# Variants of a minibinder against the ferredoxin-type protein NapF

The starting design was an 89-residue helical minibinder that sat with its third and fourth helices against the ferredoxin-type protein NapF from Vibrionaceae. Every structure and binding outcome described here was computed, and none was measured in an experiment.

Target sequence: MFDRSRRRLLTRRSKPEQQRLPWMVNDDIFTDGCTRCGKCAAACETQIIIHGDGGFPEVDFKRGECTFCYRCADVCPEPLFHPQTTPAWAMVAEIGEGCLAYQHVECRSCGDMCETQAIRFRLQPGGVAQPELEATNCTGCGACVSVCPTSAITVVNPKNKES

Starting design: DHELKKDARILIKNVNIAIKKLEAKKKHVKAILKIFKIGEKIKNKYPNEIYVQVLGLFLDKFKKHFKMFTKRKLKKHLKITLMILENIL

Folding the sequences together gives this model.
């Protein structure tokens, strides 16, 4: 008696890919090799790396932005990071439904903080300007997160955008 | 509300003082702490005003981590504070 559950077990790795830190290897390799030593958090120049689930490091953009300095990778004693010459990550900002501008309350805080102009505001006669995100300009630095009054902005892996 | 606008102008003056200290490379922490103090008073006095609520939410997040910010990021937060206050005027 053969069942189809064997095929599903071989493909069970359908969970969203988590990007904890810039330049990190895939999450399965990272969590297998990470000793949870805390050196990356101590080295972070903006102090945004926290002890996440299971004690593994992750970026908390409520604390600040990533400057892409590579220090977290440099201090890691394990081979868990790609070279600095590679793209840091594919993370992009996402403006959620709690955005004040969507509620017709004037707010341009995220656009004012965005140094790559990935977030721009469209002026609308008679209405509140609306944010537009250009993902190709977004580095995923998280600078916009801490300035959002309603915490409507997250930094997400676009591969994990599911309805 | 005339009284709210007077209080907002006082806060605007204090924000501009902090910006000037940043631009002159002078000590600015006390000036920024004063902004948070005045902002809290406005929040408590006018809790039902929408842009006072926005101000309060923004300043709470600003206050939480401002000591770790670069001067450039501090200046941007101070300018955002001014833009919120303009909606009150």

Along helix 3, the binder's I50, Y51, V54, L57 and F58 covered a largely nonpolar target surface formed by L100, V105, V147 and P149. The binder's Y51 also hydrogen-bonded to the backbone of target E106, and its K61 to target S151. Helix 4 faced a more acidic region, where the binder's R72 and K76 formed salt bridges with target E115, and its K73 with target E65. Further along, binder I80 rested against the target's S109, D112 and V147. Each variant was made from, and compared with, the best design up to that point, called the parent.

1. Changing I to H at position 84 of the binder was predicted to strengthen binding greatly. The isoleucine, late in helix 4, had made no lasting contact with the target, whereas the histidine hydrogen-bonded to target S109. Nearby, binder I80 gained contact with target M113, and binder M83 lost contact with target D112. A histidine ring can donate or accept a hydrogen bond, which suits a serine hydroxyl, and this pairing probably contributed to the gain. The variant became the parent.

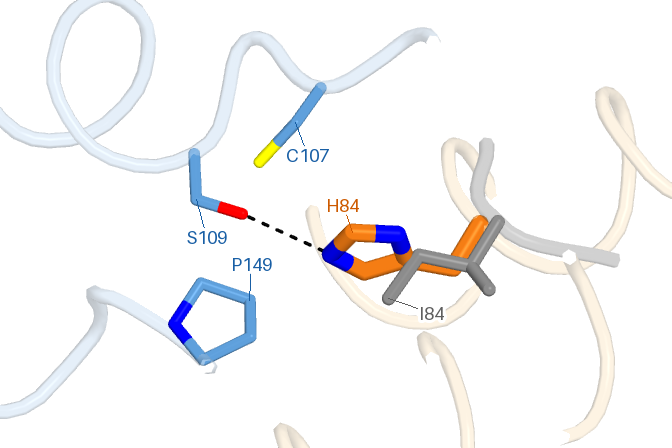
I to H at binder position 84, with the old side chain in gray, the new one in orange, and target residues C107, S109 and P149 in blue. Here and below, any dashes link polar atoms that lie close in one sampled model; only those that persist from model to model count as bonds in the text.

2. With I to H at position 80, the variant underperformed the parent in silico by a wide margin. The isoleucine, one turn earlier on helix 4, had lain against the target's S109, D112 and M113. Histidine kept those neighbours and added a hydrogen bond to S109, while binder M83 lost contact with target R108. The new bond apparently could not repay the cost of placing a polar ring where a nonpolar side chain had fitted.

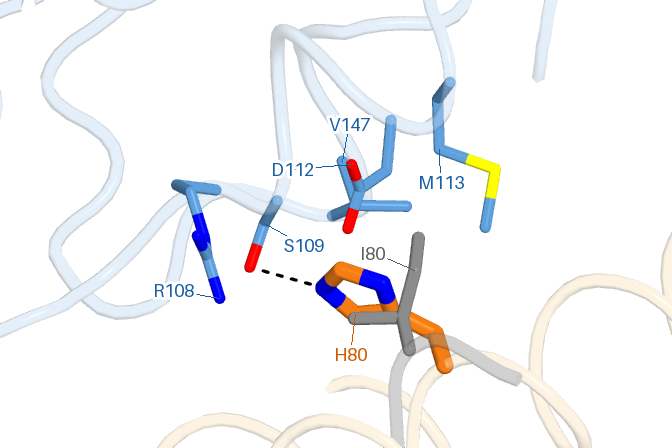
I to H at binder position 80, shown with target R108, S109, D112, M113 and V147.

3. The change of I to W at position 50 was predicted to diminish binding sharply. On helix 3, the isoleucine had touched target V105, and the tryptophan reached both V105 and L100. Added nonpolar contact would ordinarily be expected to help, so the contacts did not explain the result. The bulky indole may have been hard to accommodate.

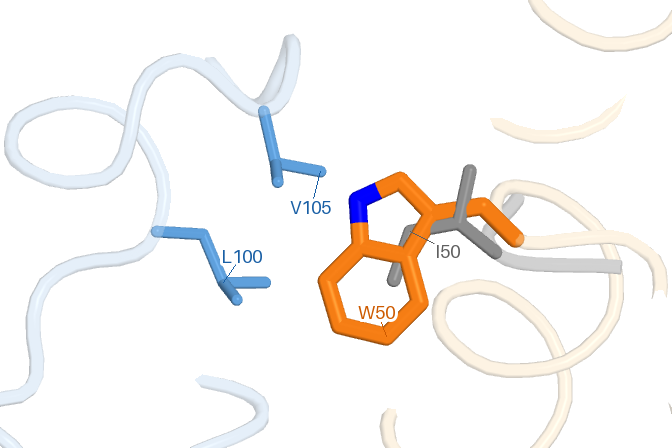
I to W at binder position 50, beside target L100 and V105.

4. A variant carrying H to S at position 84 underperformed in silico. The histidine's hydrogen bond to target S109 disappeared, and the serine found no consistent partner. Serine is polar but probably too short to span the gap. Taken with the original isoleucine, this suggested that the position needed both reach and a hydrogen-bonding group, and the parent kept H84.

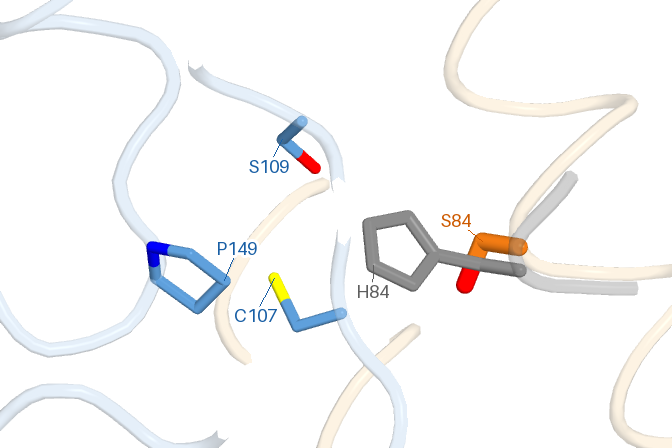
H to S at binder position 84, with target C107, S109 and P149.

5. Changing K to I at position 61 was predicted to weaken binding. From helix 3, the lysine had run alongside the target's C148 and P149 and hydrogen-bonded to S151. Isoleucine touched target S146 and P149, but its side chain had no polar group to offer S151. Losing that bond was the likely cost.

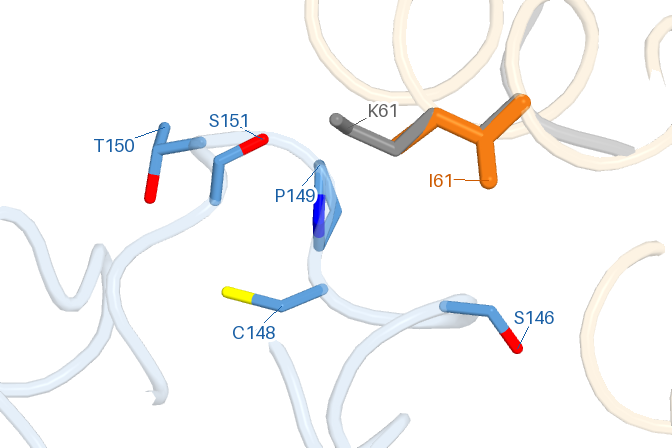
K to I at binder position 61, shown with target S146, C148, P149, T150 and S151.

6. The variant with K to L at position 61 also underperformed in silico. Leucine only grazed the target's S146, C148 and S151, and the lysine's hydrogen bond was again absent. A new contact between binder M83 and target S109 did not make up the difference. That differently branched hydrocarbons fared alike pointed to missing polarity more than to shape.

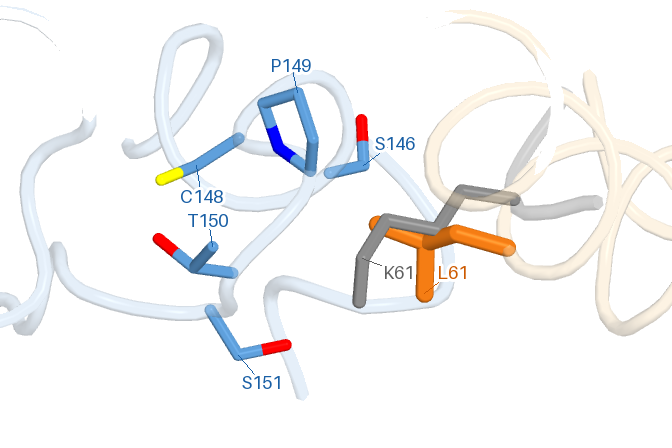
K to L at binder position 61, shown with target S146, C148, P149, T150 and S151.

7. Changing V to W at position 54 was predicted to weaken binding severely. The valine had sat against target L100, within the nonpolar face of helix 3. With tryptophan, the binder could not be placed reliably on the target, so no new contacts could be read. A plausible inference was that a space suited to valine could not hold so large a ring system.

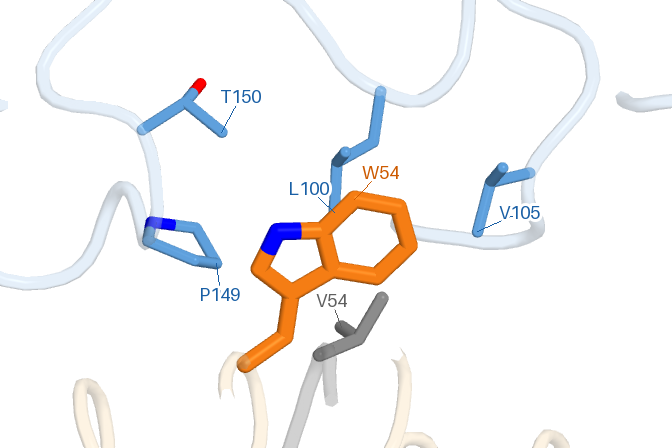
V to W at binder position 54, with target L100, V105, P149 and T150.

8. The change of I to V at position 80 was predicted to diminish binding. Where isoleucine had spanned the target's S109, D112 and M113, valine reached only S109. Valine is similarly nonpolar and branched but one carbon smaller, so the loss probably reflected poorer filling of the site. Alongside the histidine result, this suggested that both size and nonpolar character mattered here.

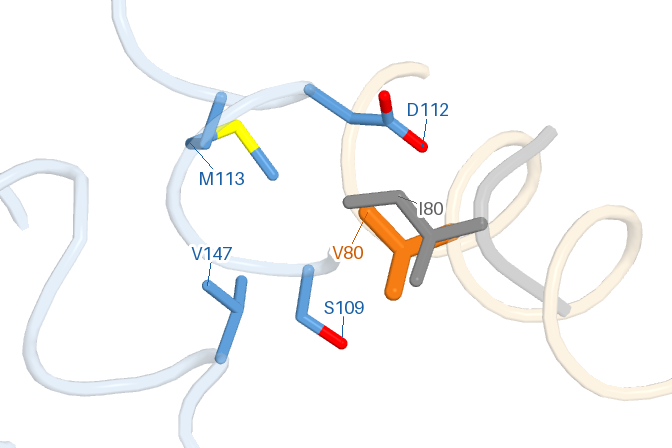
I to V at binder position 80, beside target S109, D112, M113 and V147.

9. With K to Y at position 61, the variant heavily underperformed the parent in silico. The tyrosine gave up the lysine's partners, including target S151, to lie against the target's G64, S146 and V147 and hydrogen-bond to E65. The whole binder shifted. Some contacts formed, such as binder I50 with target L100, but binder V54 left L100 and binder K76 left target M113. The large ring seemed to fit only at the expense of the wider interface.

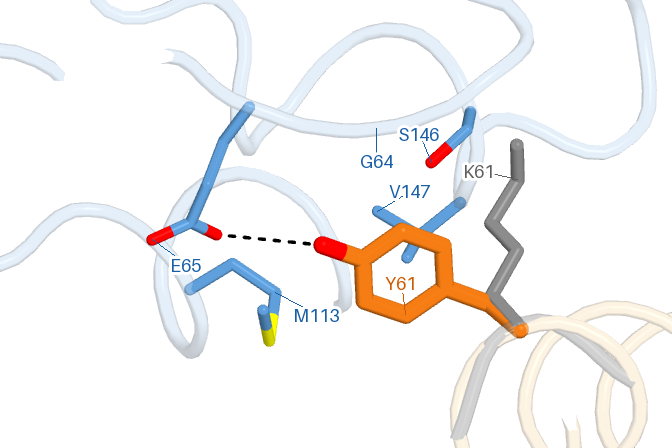
K to Y at binder position 61, with the old binder laid onto the new pose and target G64, E65, M113, S146 and V147 drawn.

10. Changing L to Y at position 57 was predicted to diminish binding greatly. Both side chains met target P149 from helix 3, so the contacts offered no explanation. Leucine may simply have matched the proline ring better than a longer, stiffer side chain with a polar tip.

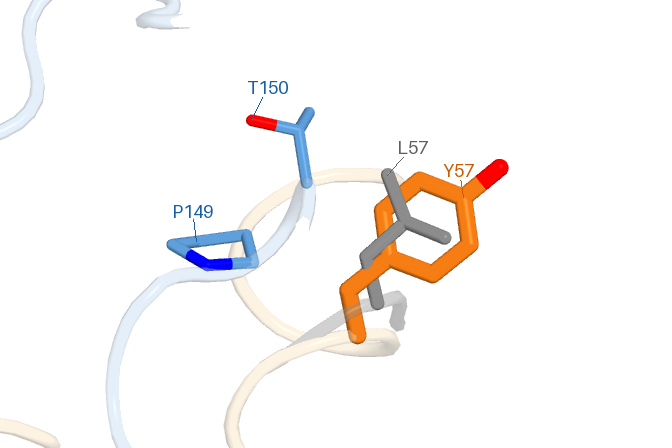
L to Y at binder position 57, beside target P149 and T150.

11. The variant with M to R at position 83 outperformed the parent in silico. The methionine, on helix 4, had leaned against target R108. Arginine kept that contact and formed a salt bridge with target D112, while binder K73 settled against target E65. The change also put positive charge near target R108, but attraction to the aspartate apparently outweighed any repulsion. This variant, carrying R83 and H84, became the parent.

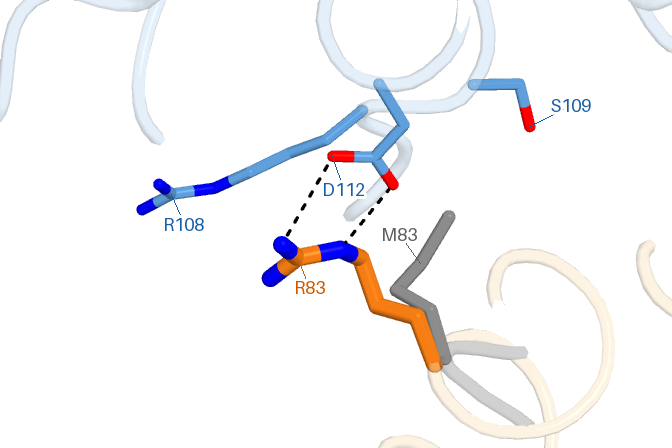
M to R at binder position 83, with target R108, S109 and D112.

12. Changing K to F at position 73 was predicted to boost binding. The lysine, early in helix 4, had formed a salt bridge with target E65. Phenylalanine gave up that bridge and nestled among the target's G64, E65, M113 and A143. Neighbouring contacts rearranged: binder F58 gained target P149 and binder F69 gained target R63, while losses included binder K61 with target C148 and binder H77 with target M113. Covering this partly nonpolar patch was probably worth more than the charge pair. F73 joined R83 and H84 in the parent.

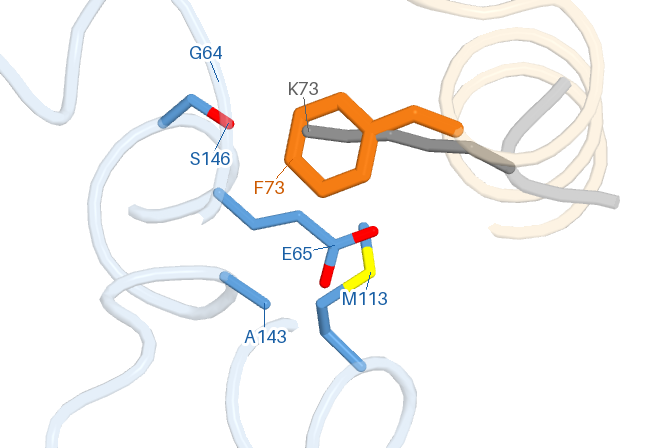
K to F at binder position 73, shown with target G64, E65, M113, A143 and S146.

13. The change of Y to H at position 51 left predicted binding about the same. The tyrosine, on helix 3, had touched target V105 and E106 and hydrogen-bonded to the E106 backbone. Histidine still touched E106 but lost both the bond and V105, suggesting that these contributed little on balance. The parent kept Y51.

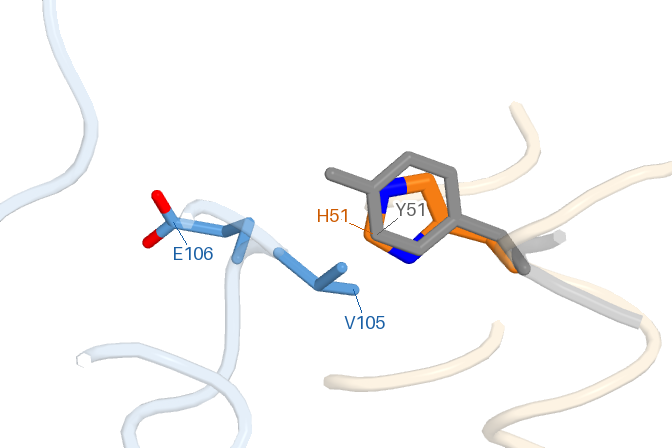
Y to H at binder position 51, beside target V105 and E106.

14. With I to V at position 50, the variant roughly matched the parent in silico. Valine reached target V105 just as isoleucine had, so the extra carbon appeared dispensable. Given the tryptophan result, a compact nonpolar side chain seemed to suit this position. The change was not carried forward.

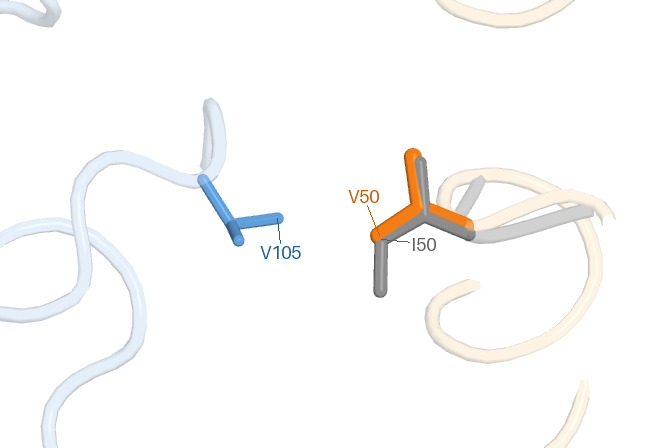
I to V at binder position 50, beside target V105.

15. Changing K to N at position 61 was predicted to leave binding essentially unchanged. Asparagine gave up the lysine's nonpolar contact with target P149, but kept the hydrogen bond to target S151 and bonded to the backbone of C148 and P149. Elsewhere, binder R83 came close to the like-charged target R108. Since isoleucine, leucine and tyrosine had all lost the S151 bond and underperformed, that bond probably mattered more than the lysine's charge. The parent retained K61.

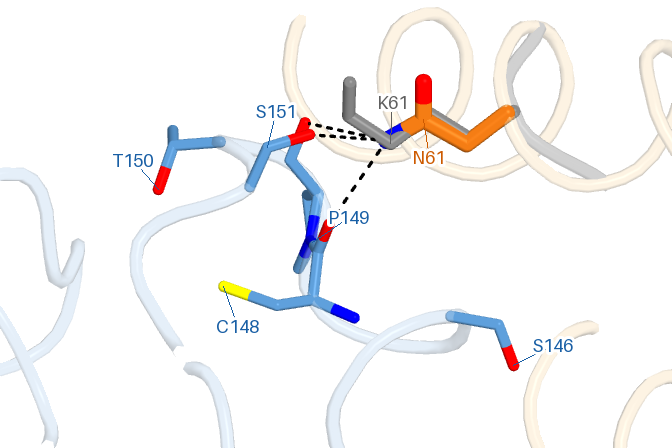
K to N at binder position 61, shown with target S146, C148, P149, T150 and S151.

The best design overall was variant 12, which combined I to H at position 84, M to R at position 83 and K to F at position 73, all on helix 4. It far outperformed the starting design in silico, and its interface was predicted with confidence.

Final design: DHELKKDARILIKNVNIAIKKLEAKKKHVKAILKIFKIGEKIKNKYPNEIYVQVLGLFLDKFKKHFKMFTKRFLKKHLKITLRHLENIL

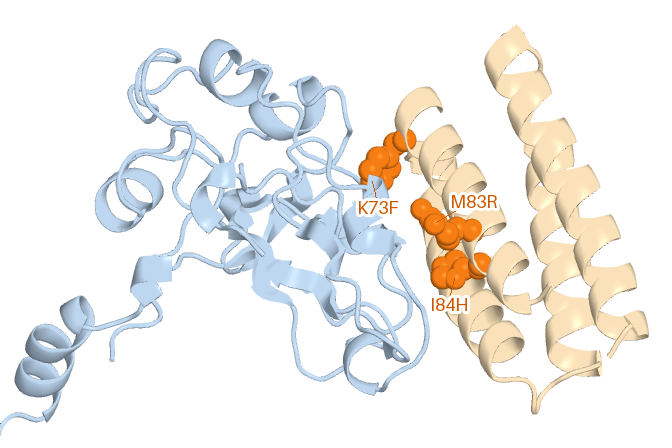
The whole final complex, with the target in pale blue, the binder in pale orange, and the side chains that differ from the start as orange spheres.

On helix 4, the predictions favored nonpolar contact flanked by well-placed polar groups. Binder position 73 did better with phenylalanine over target M113 and A143 than with lysine paired to E65. Position 80 preferred isoleucine, against the target's S109, D112, M113 and V147, to a shorter or more polar residue. Position 83 benefited from arginine paired with target D112, and position 84 from histidine, which reached target S109 where serine did not.

On helix 3, the predictions favored modestly sized aliphatic side chains at binder positions 50, 54 and 57, facing target V105, L100 and P149 respectively. Position 51 accepted tyrosine or histidine. Position 61 called for a side chain able to hydrogen-bond to target S151, such as lysine or asparagine. The changes to avoid on this helix were a purely nonpolar residue at position 61 and, above all, a large aromatic at position 50, 54, 57 or 61, where each one tried was predicted to weaken binding greatly.